Reading a Minibinder's Interface on a Blue Copper Protein, One Mutant at a Time

The target is the blue (type 1) copper domain-containing protein from Hyphomicrobiales.

Target sequence: MPVVEISQFKYNPPDLVIEVGDAVEWINRDASGHTATRIAAPTFDTGPLARNETSRAITFPSASDAAGFEYFCSPHPFMKGRIIVTLPGTNSASYSLSAATAHHEHLQSEE

Starting binder, the first parent sequence: MDYKYDFKKSAKFFIAEYYEFKGADEEEVKEWEKQLELLKKFFKKASSRERIFLMLTIAFNEFLLEEYKEYKKAQ

Predicted starting complex, target first:
Amino acid sequence: MPVVEISQFKYNPPDLVIEVGDAVEWINRDASGHTATRIAAPTFDTGPLARNETSRAITFPSASDAAGFEYFCSPHPFMKGRIIVTLPGTNSASYSLSAATAHHEHLQSEE
Amino acid sequence: MDYKYDFKKSAKFFIAEYYEFKGADEEEVKEWEKQLELLKKFFKKASSRERIFLMLTIAFNEFLLEEYKEYKKAQ
């Protein structure tokens, strides 16, 4: 399960790529309280996380576009993060690479 | 993403931090001071919209540090 760490008023990683159906947890390492909050659809909110508190798992049942699902810290809105949710196989380098490699090897045999 | 500032939710966070901060020891206060310097560095690189929110957060943290000094003098 991916975990986003909140430290030094930042989300780590700031951009997280997951697949449909994956869940995410946030853990706060700062003394200041933080949230991961999205007010646009699909909405979610961890609520306040005290130092060393881990959020409930938030599941992402639907794919995003390339911009992803942006979120922020409610009291500190300059803190921005993004969850990019891909369909299985659209972000799979091995599957896409296998199909693309067969085609690309033909086109890129010269290198 | 455009984010919307939730004044009421932010005020609740500020109030909770104030009470926790009054119980802080010197090492925790040093961490808060370090975080304040970090926020000022973010401010230098921030967009106009982000600078507004950073300015507010910086002001809250400066206020907390001043309140801590007054609280400790009163003990």
């Amino acid at each position: 399960m991916p975990v986003v760490e909140i430290s030094q008023f930042k989300y780590n990683p700031p951009d997280l790529v997951i697949e449909v159906g994956d869940a995410v947890e946030w853990i706060n390492r700062d003394a200041s309280g933080h949230t991961a909050t999205r007010i646009a659809a699909p909405t979610f909110d961890t609520g306040p996380l005290a130092r060393n508190e881990t959020s409930r798992a938030i599941t992402f049942p639907s794919a995003s576009d390339a911009a992803g699902f942006e979120y922020f810290c409610s009291p500190h809105p300059f803190m921005k993060g993004r969850i990019i949710v891909t369909l299985p196989g659209t972000n799979s380098a091995s599957y896409s690479l296998s199909a693309a490699t067969a085609h690309h090897e033909h086109l890129q045999s010269e290198e | 993403m455009d984010y919307k500032y939730d004044f009421k939710k932010s005020a609740k966070f500020f109030i909770a931090e104030y009470y926790e901060f009054k119980g802080a020891d010197e090492e925790e206060v040093k961490e808060w001071e370090k975080q304040l310097e970090l926020l000022k560095k973010f401010f230098k690189k921030a967009s106009s919209r982000e600078r507004i929110f950073l300015m507010l957060t910086i002001a809250f943290n400066e206020f907390l540090l001043e309140e801590y000094k007054e609280y400790k003098k009163a003990q």

The structures here are modelled, and every effect on binding comes from a computed interface score, not from an experiment.

What happens when two neighbors on the binder's helix 3 change together, L54->I and T57->E? In the parent sequence, L54 rests against the target's F78 and T57 against its H76. The pair is predicted to be damaging, so the parent sequence stays. The model gives no reliable placement for the new side chains. One plausible reason is that glutamate brings bulk and charge to a spot where a small threonine sat.

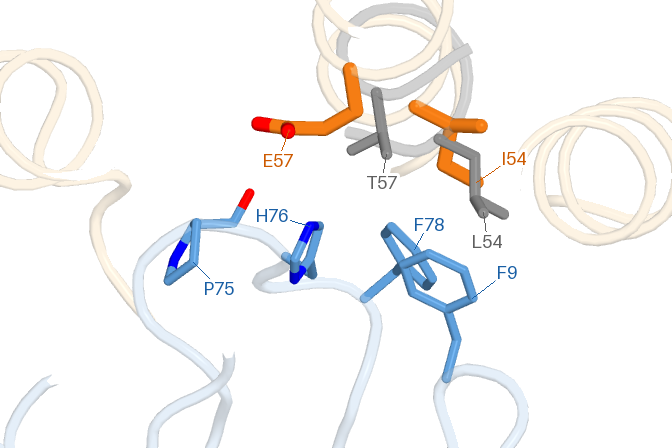
Close-up of L54->I and T57->E, with the old side chains in gray, the new ones in orange and the target's F9, P75, H76 and F78 in blue. Dashes in these pictures mark polar contacts in a single prediction; only those that persist from model to model count as bonds in the text.

Can the binder's first loop and helix 1 take more aromatic rings, through M1->F, Y3->F and E17->Y? M1 touches the target's E70 and Y71 and bonds to E70 through its own backbone. Y3 lies against F72, P77 and K80 and hydrogen-bonds to the backbone of P77, while the E17 side chain hydrogen-bonds to the backbone of G33. This mutant is predicted to diminish binding and is set aside. Its new contacts cannot be read with confidence, but trading the charged E17 for a large ring probably gives up the bond to G33.

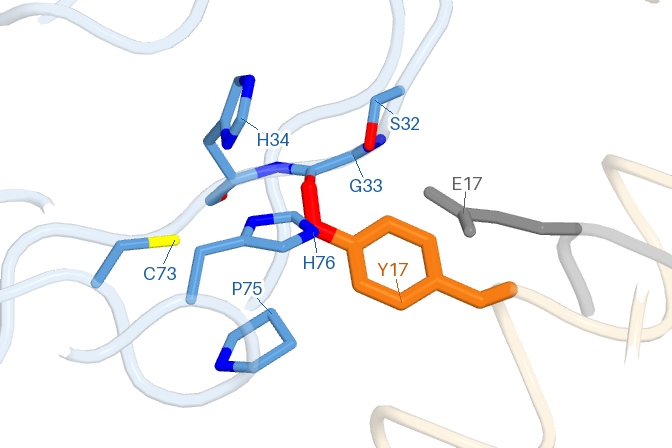
Close-up of E17->Y beside the target's S32, G33, H34, C73, P75 and H76.

Does the binder need both F42 on helix 2 and E50 on helix 3, or will F42->L and E50->M do? F42 covers the target's K10; E50 touches F78 and forms a salt bridge with K80. Together the changes bring a predicted loss, and the parent sequence is kept. No dependable pose shows where the new side chains go. Losing the aromatic ring over K10 may be part of the cost, though the two changes are not separated.

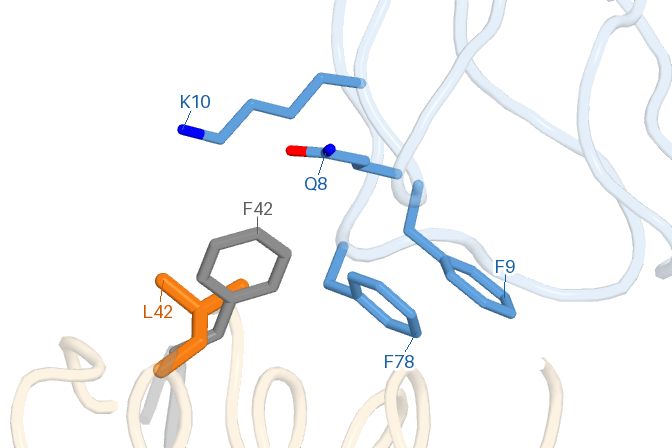
Close-up of F42->L, laid onto the parent's pose, with the target's Q8, F9, K10 and F78.

What if helix 2 carries Q35->K and L39->Y? Q35 touches the target's F9, and L39 sits between F9 and F78. The double mutant is predicted to be damaging and is not carried forward. The model is unsure of the new arrangement. Tyrosine is larger than leucine and adds a polar group, which may suit this greasy spot poorly; the contacts do not explain what lysine does.

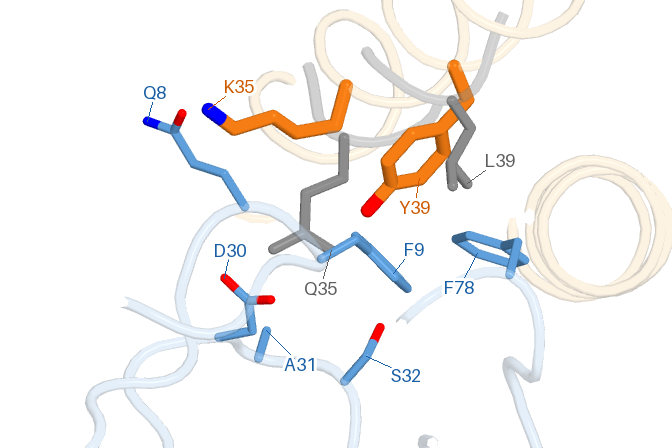
Close-up of Q35->K and L39->Y, laid onto the parent's pose, with the target's Q8, F9, D30, A31, S32 and F78.

Would a different pair at the same two positions, Q35->H and L39->F, fare otherwise? The starting contacts are the same: Q35 on the target's F9, L39 on F9 and F78. Binding is again predicted to drop, and the parent sequence stands. There is no trustworthy view of the new contacts. Phenylalanine is as apolar as leucine, so size or shape, more than polarity, may be the difficulty at 39.

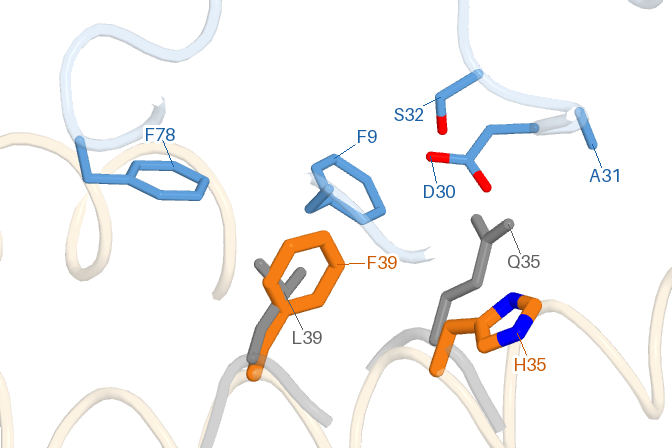
Close-up of Q35->H and L39->F, laid onto the parent's pose, with the target's F9, D30, A31, S32 and F78.

How does the interface respond to Y3->H, F13->R and L54->R? Y3 has the loop contacts already described, F13 on helix 1 nestles among the target's G33, T35, P48 and P75, and L54 meets F78. The triple mutant is predicted to be damaging, so nothing changes in the parent. Its pose is too uncertain to interpret. Still, placing arginine's charge at two apolar contact points is a likely handicap.

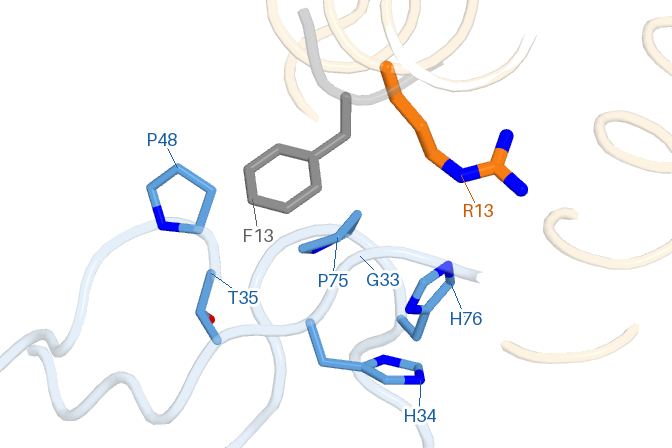
Close-up of F13->R, laid onto the parent's pose, with the target's G33, H34, T35, P48, P75 and H76.

Can F13 shrink, as F13->V, while E20->L adds a greasy side chain elsewhere on helix 1? F13 has the same four target neighbors as before; E20 has no steady contact with the target. The two changes together are predicted to be tolerated, with binding about level, but they are not adopted. The model does not place the new side chains firmly. Valine is smaller yet still apolar, which may be why little is lost.

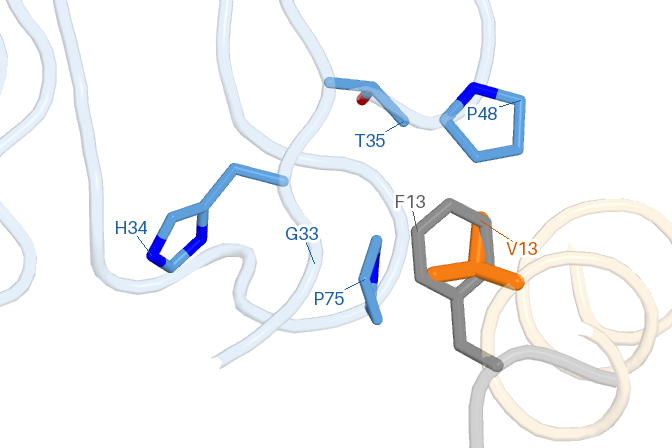
Close-up of F13->V near the target's G33, H34, T35, P48 and P75.

What do L39->N, F42->Y and F53->L do as a set? L39 touches the target's F9 and F78, F42 covers K10, and F53 on helix 3 leans on P77. The set is predicted to diminish binding, and the parent sequence remains. With no settled pose, blame cannot be shared out. The polar asparagine facing two phenylalanines is one reasonable suspect.

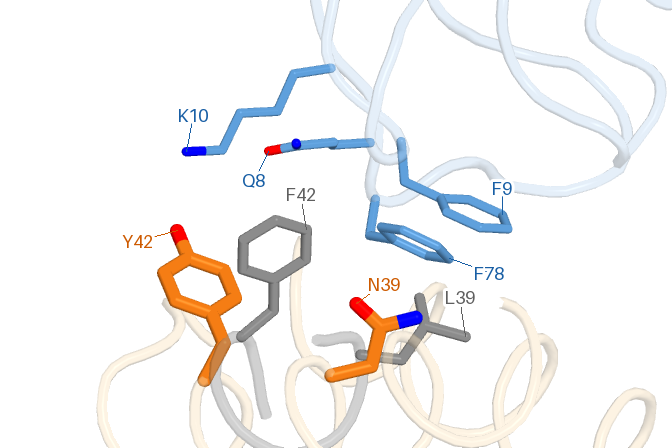
Close-up of L39->N and F42->Y, laid onto the parent's pose, with the target's Q8, F9, K10 and F78.

Suppose the loop gets Y3->P and helix 2 gets Q35->E. Y3 touches the target's F72, P77 and K80 and bonds to the backbone of P77; Q35 touches only F9. This mutant is predicted to boost binding by a wide margin, and both changes enter the new parent sequence. P3 keeps only F72, and E50 loses its salt bridge with K80. E35, however, keeps F9, reaches D30 and A31, and hydrogen-bonds to S32 and to the backbones of A31 and S32. These new polar bonds probably outweigh the like charge of nearby D30, although Y3->P may also contribute.

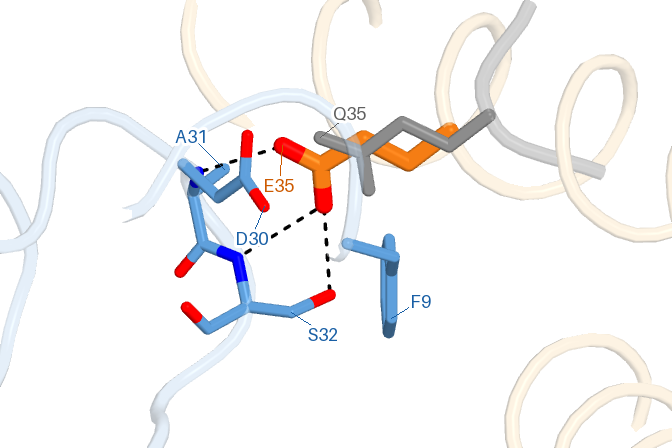
Close-up of Q35->E with the target's F9, D30, A31 and S32.

Now consider P3->Y, E35->S and L38->Y in that new parent. P3 touches the target's F72, E35 has the bonds just described, and L38 on helix 2 rests on Q8. The combination is predicted to be damaging, and the parent keeps its residues. Y38 does gain F9 and K10, and F42 and T57 pick up contacts with F78 and F9, but W32 lets go of A31. S35 touches only F9; its short side chain probably cannot replace the bonds glutamate made.

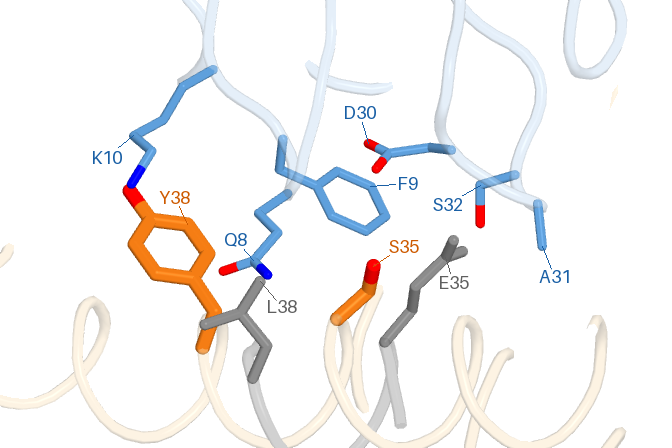
Close-up of E35->S and L38->Y with the target's Q8, F9, K10, D30, A31 and S32.

Do the acidic residues near the start of helix 2 matter, if E28->L and E31->R replace them? Their contacts are slight: E28 grazes the target's A31, and E31 grazes A31 and R51. Even so, a large predicted loss follows, and the parent is unchanged. The model offers no firm pose for the new side chains. Arginine near the target's own R51 would set positive against positive, a likely penalty.

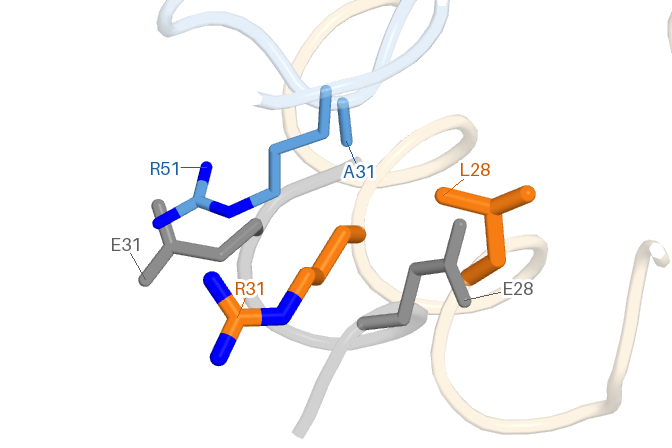
Close-up of E28->L and E31->R with the target's A31 and R51.

What about D2->K in the loop with W32->F and F42->Y on helix 2? D2 has no steady target contact, W32 touches the target's A31 and S32, and F42 covers K10. The trio is predicted to be strongly advantageous, and all three changes are carried forward. K2 still touches nothing steadily, and F32 keeps both of its neighbors. Y42 stays on K10 and adds a side-chain hydrogen bond to the backbone of Q8, while the unchanged E31 now forms a salt bridge with R51. Tyrosine's added polar group is a likely help, but the trio's shares are not separated.

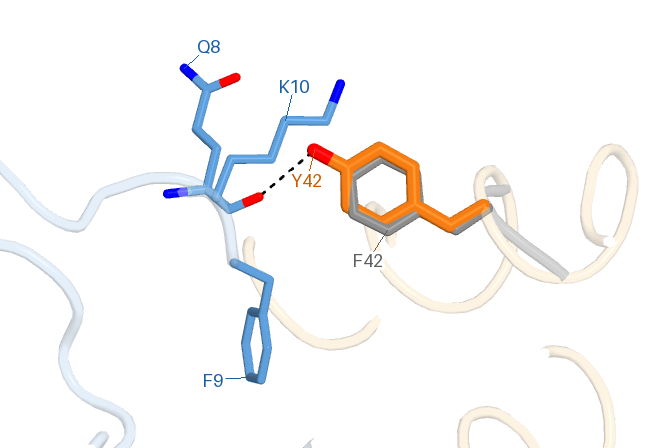
Close-up of F42->Y with the target's Q8, F9 and K10.

Is the smaller F13->V acceptable in this parent, alongside F32->W? F13 now touches the target's G33, P48 and P75, and F32 touches A31 and S32. Here the predicted loss is large, and the parent stays. V13 drops G33 and W32 drops S32. S10 gains a hydrogen bond to the backbone of S74, but E27, E28 and E31 all lose their contacts with R51. Losing those charge pairings may account for much of the damage, though which change triggers it is unclear.

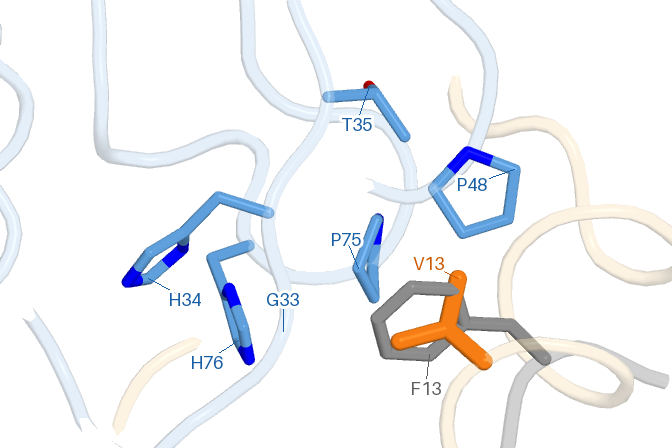
Close-up of F13->V with the target's G33, H34, T35, P48, P75 and H76.

What if polar residues take over two apolar spots, F13->D on helix 1 and L38->Q on helix 2? F13 lies on the target's G33, P48 and P75, and L38 on Q8. Binding is predicted to fall heavily, so neither change is kept. The resulting pose is not clear enough to read. A charged aspartate beside two prolines is probably a poor match.

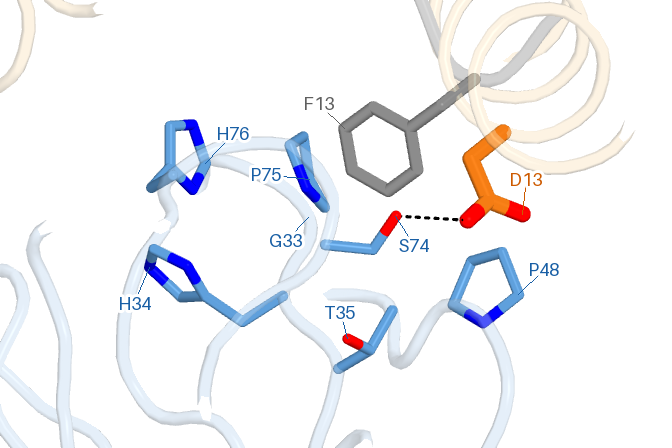
Close-up of F13->D with the target's G33, H34, T35, P48, S74, P75 and H76.

Can helix 3 accept F53->D next to L54->I? F53 leans on the target's P77 and L54 on F78. The pair is predicted to be damaging, and the parent sequence holds. D53 touches both P77 and F78, I54 keeps F78, and F13 gains T35, yet E27 and E31 lose their salt bridges with R51. Contact alone is evidently not enough; a charged group against apolar P77 and F78 is likely unfavorable.

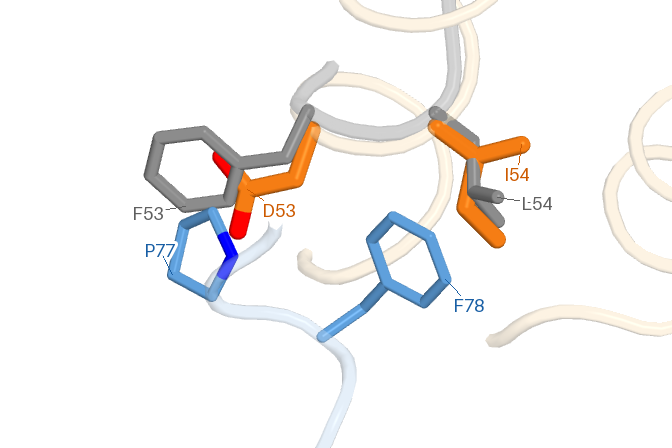
Close-up of F53->D and L54->I with the target's P77 and F78.

Would three aspartates serve, as E17->D, E31->D and F53->D? E17 hydrogen-bonds to the backbone of the target's G33, E31 pairs with R51, and F53 touches P77. The mutant brings a severe predicted loss and is dropped. D31 keeps its salt bridge and D53 touches P77 and F78, but D17 has no steady contact. The whole pose shifts, costing Y5 its contact with P77, K9 its salt bridge with D45, and F13 its contact with G33. Aspartate's shorter reach may explain the loss at 17.

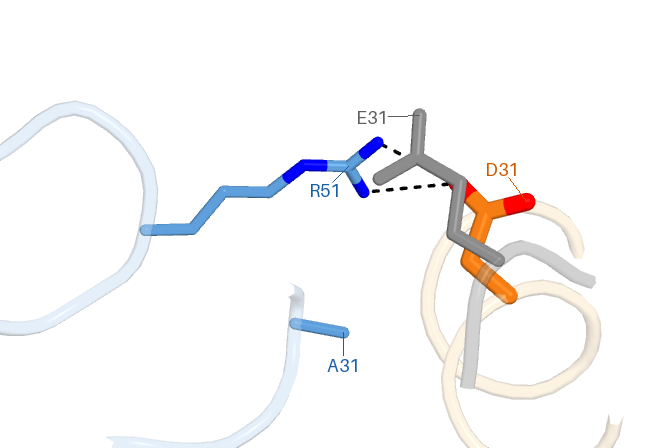
Close-up of E31->D with the target's A31 and R51.

Must the residues facing the target's R51 be acidic, or can E27->Q and E31->Y stand in? Both glutamates form salt bridges with R51 in the parent. The swap is predicted to be highly damaging, and the parent is retained. Q27 loses steady contact and Y31 merely rests on R51, while E28 gains a salt bridge there. One new pairing apparently does not make up for two lost negative charges.

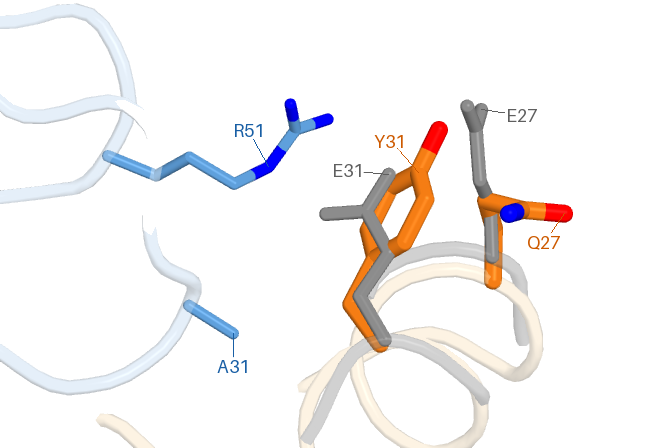
Close-up of E27->Q and E31->Y with the target's A31 and R51.

Finally, how do F13->W and L54->A behave, one larger and one smaller? F13 touches the target's G33, P48 and P75, and L54 touches F78. Together they are predicted to weaken binding greatly, and the parent sequence is unchanged. No reliable contacts can be reported. Both replacements are apolar, so a mismatch in size is the likelier problem.

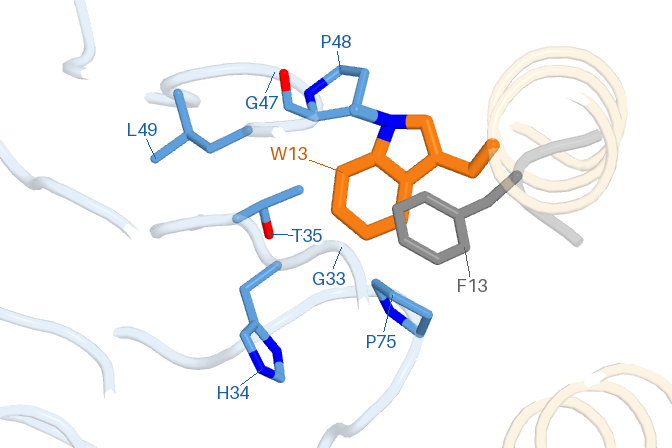
Close-up of F13->W with the target's G33, H34, T35, G47, P48, L49 and P75.

The best design is therefore the parent carrying D2->K, Y3->P, W32->F, Q35->E and F42->Y, predicted to bind far better than the starting binder.

Final binder sequence: MKPKYDFKKSAKFFIAEYYEFKGADEEEVKEFEKELELLKKYFKKASSRERIFLMLTIAFNEFLLEEYKEYKKAQ

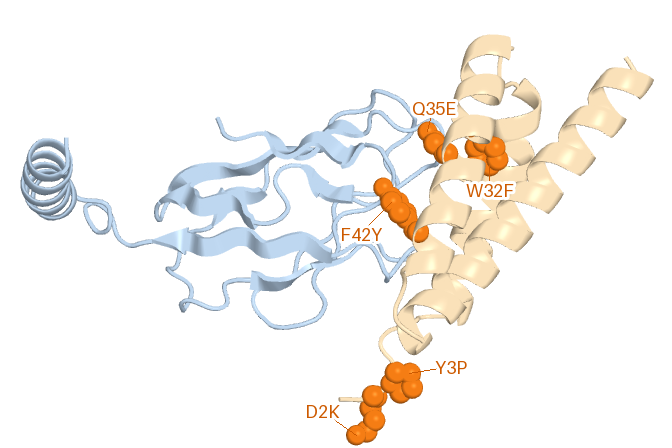
The whole final complex, target in pale blue and binder in pale orange, with the side chains that differ from the start as orange spheres.

What does this target want from a binder? The predictions favor a helix 2 that mixes charge, polarity and grease. Position 35 favors glutamate, which bonds around the target's A31 and S32; lysine, histidine and serine all appear in weaker mutants. Positions 27 and 31 favor glutamate facing R51, and a positive charge there looks unwise. Position 42 favors an aromatic ring over K10, with tyrosine also reaching Q8, although tyrosine failed in one earlier combination. Leucine at 39 is the safest choice beside F9 and F78.

On helix 1, the predictions favor phenylalanine at 13, against G33, P48 and P75. Valine was tolerated once and part of a large loss later, while charged or larger replacements came with losses. Glutamate at 17, bonding to the backbone of G33, is also worth keeping.

On helix 3, they favor phenylalanine at 53 against P77 and leucine at 54 against F78; aspartate at 53 is best avoided. In the loop, proline at 3 belongs to the best design, but its own share is unproven.

Most of these changes were tried in company, so each preference is a lead to test singly, not a settled rule.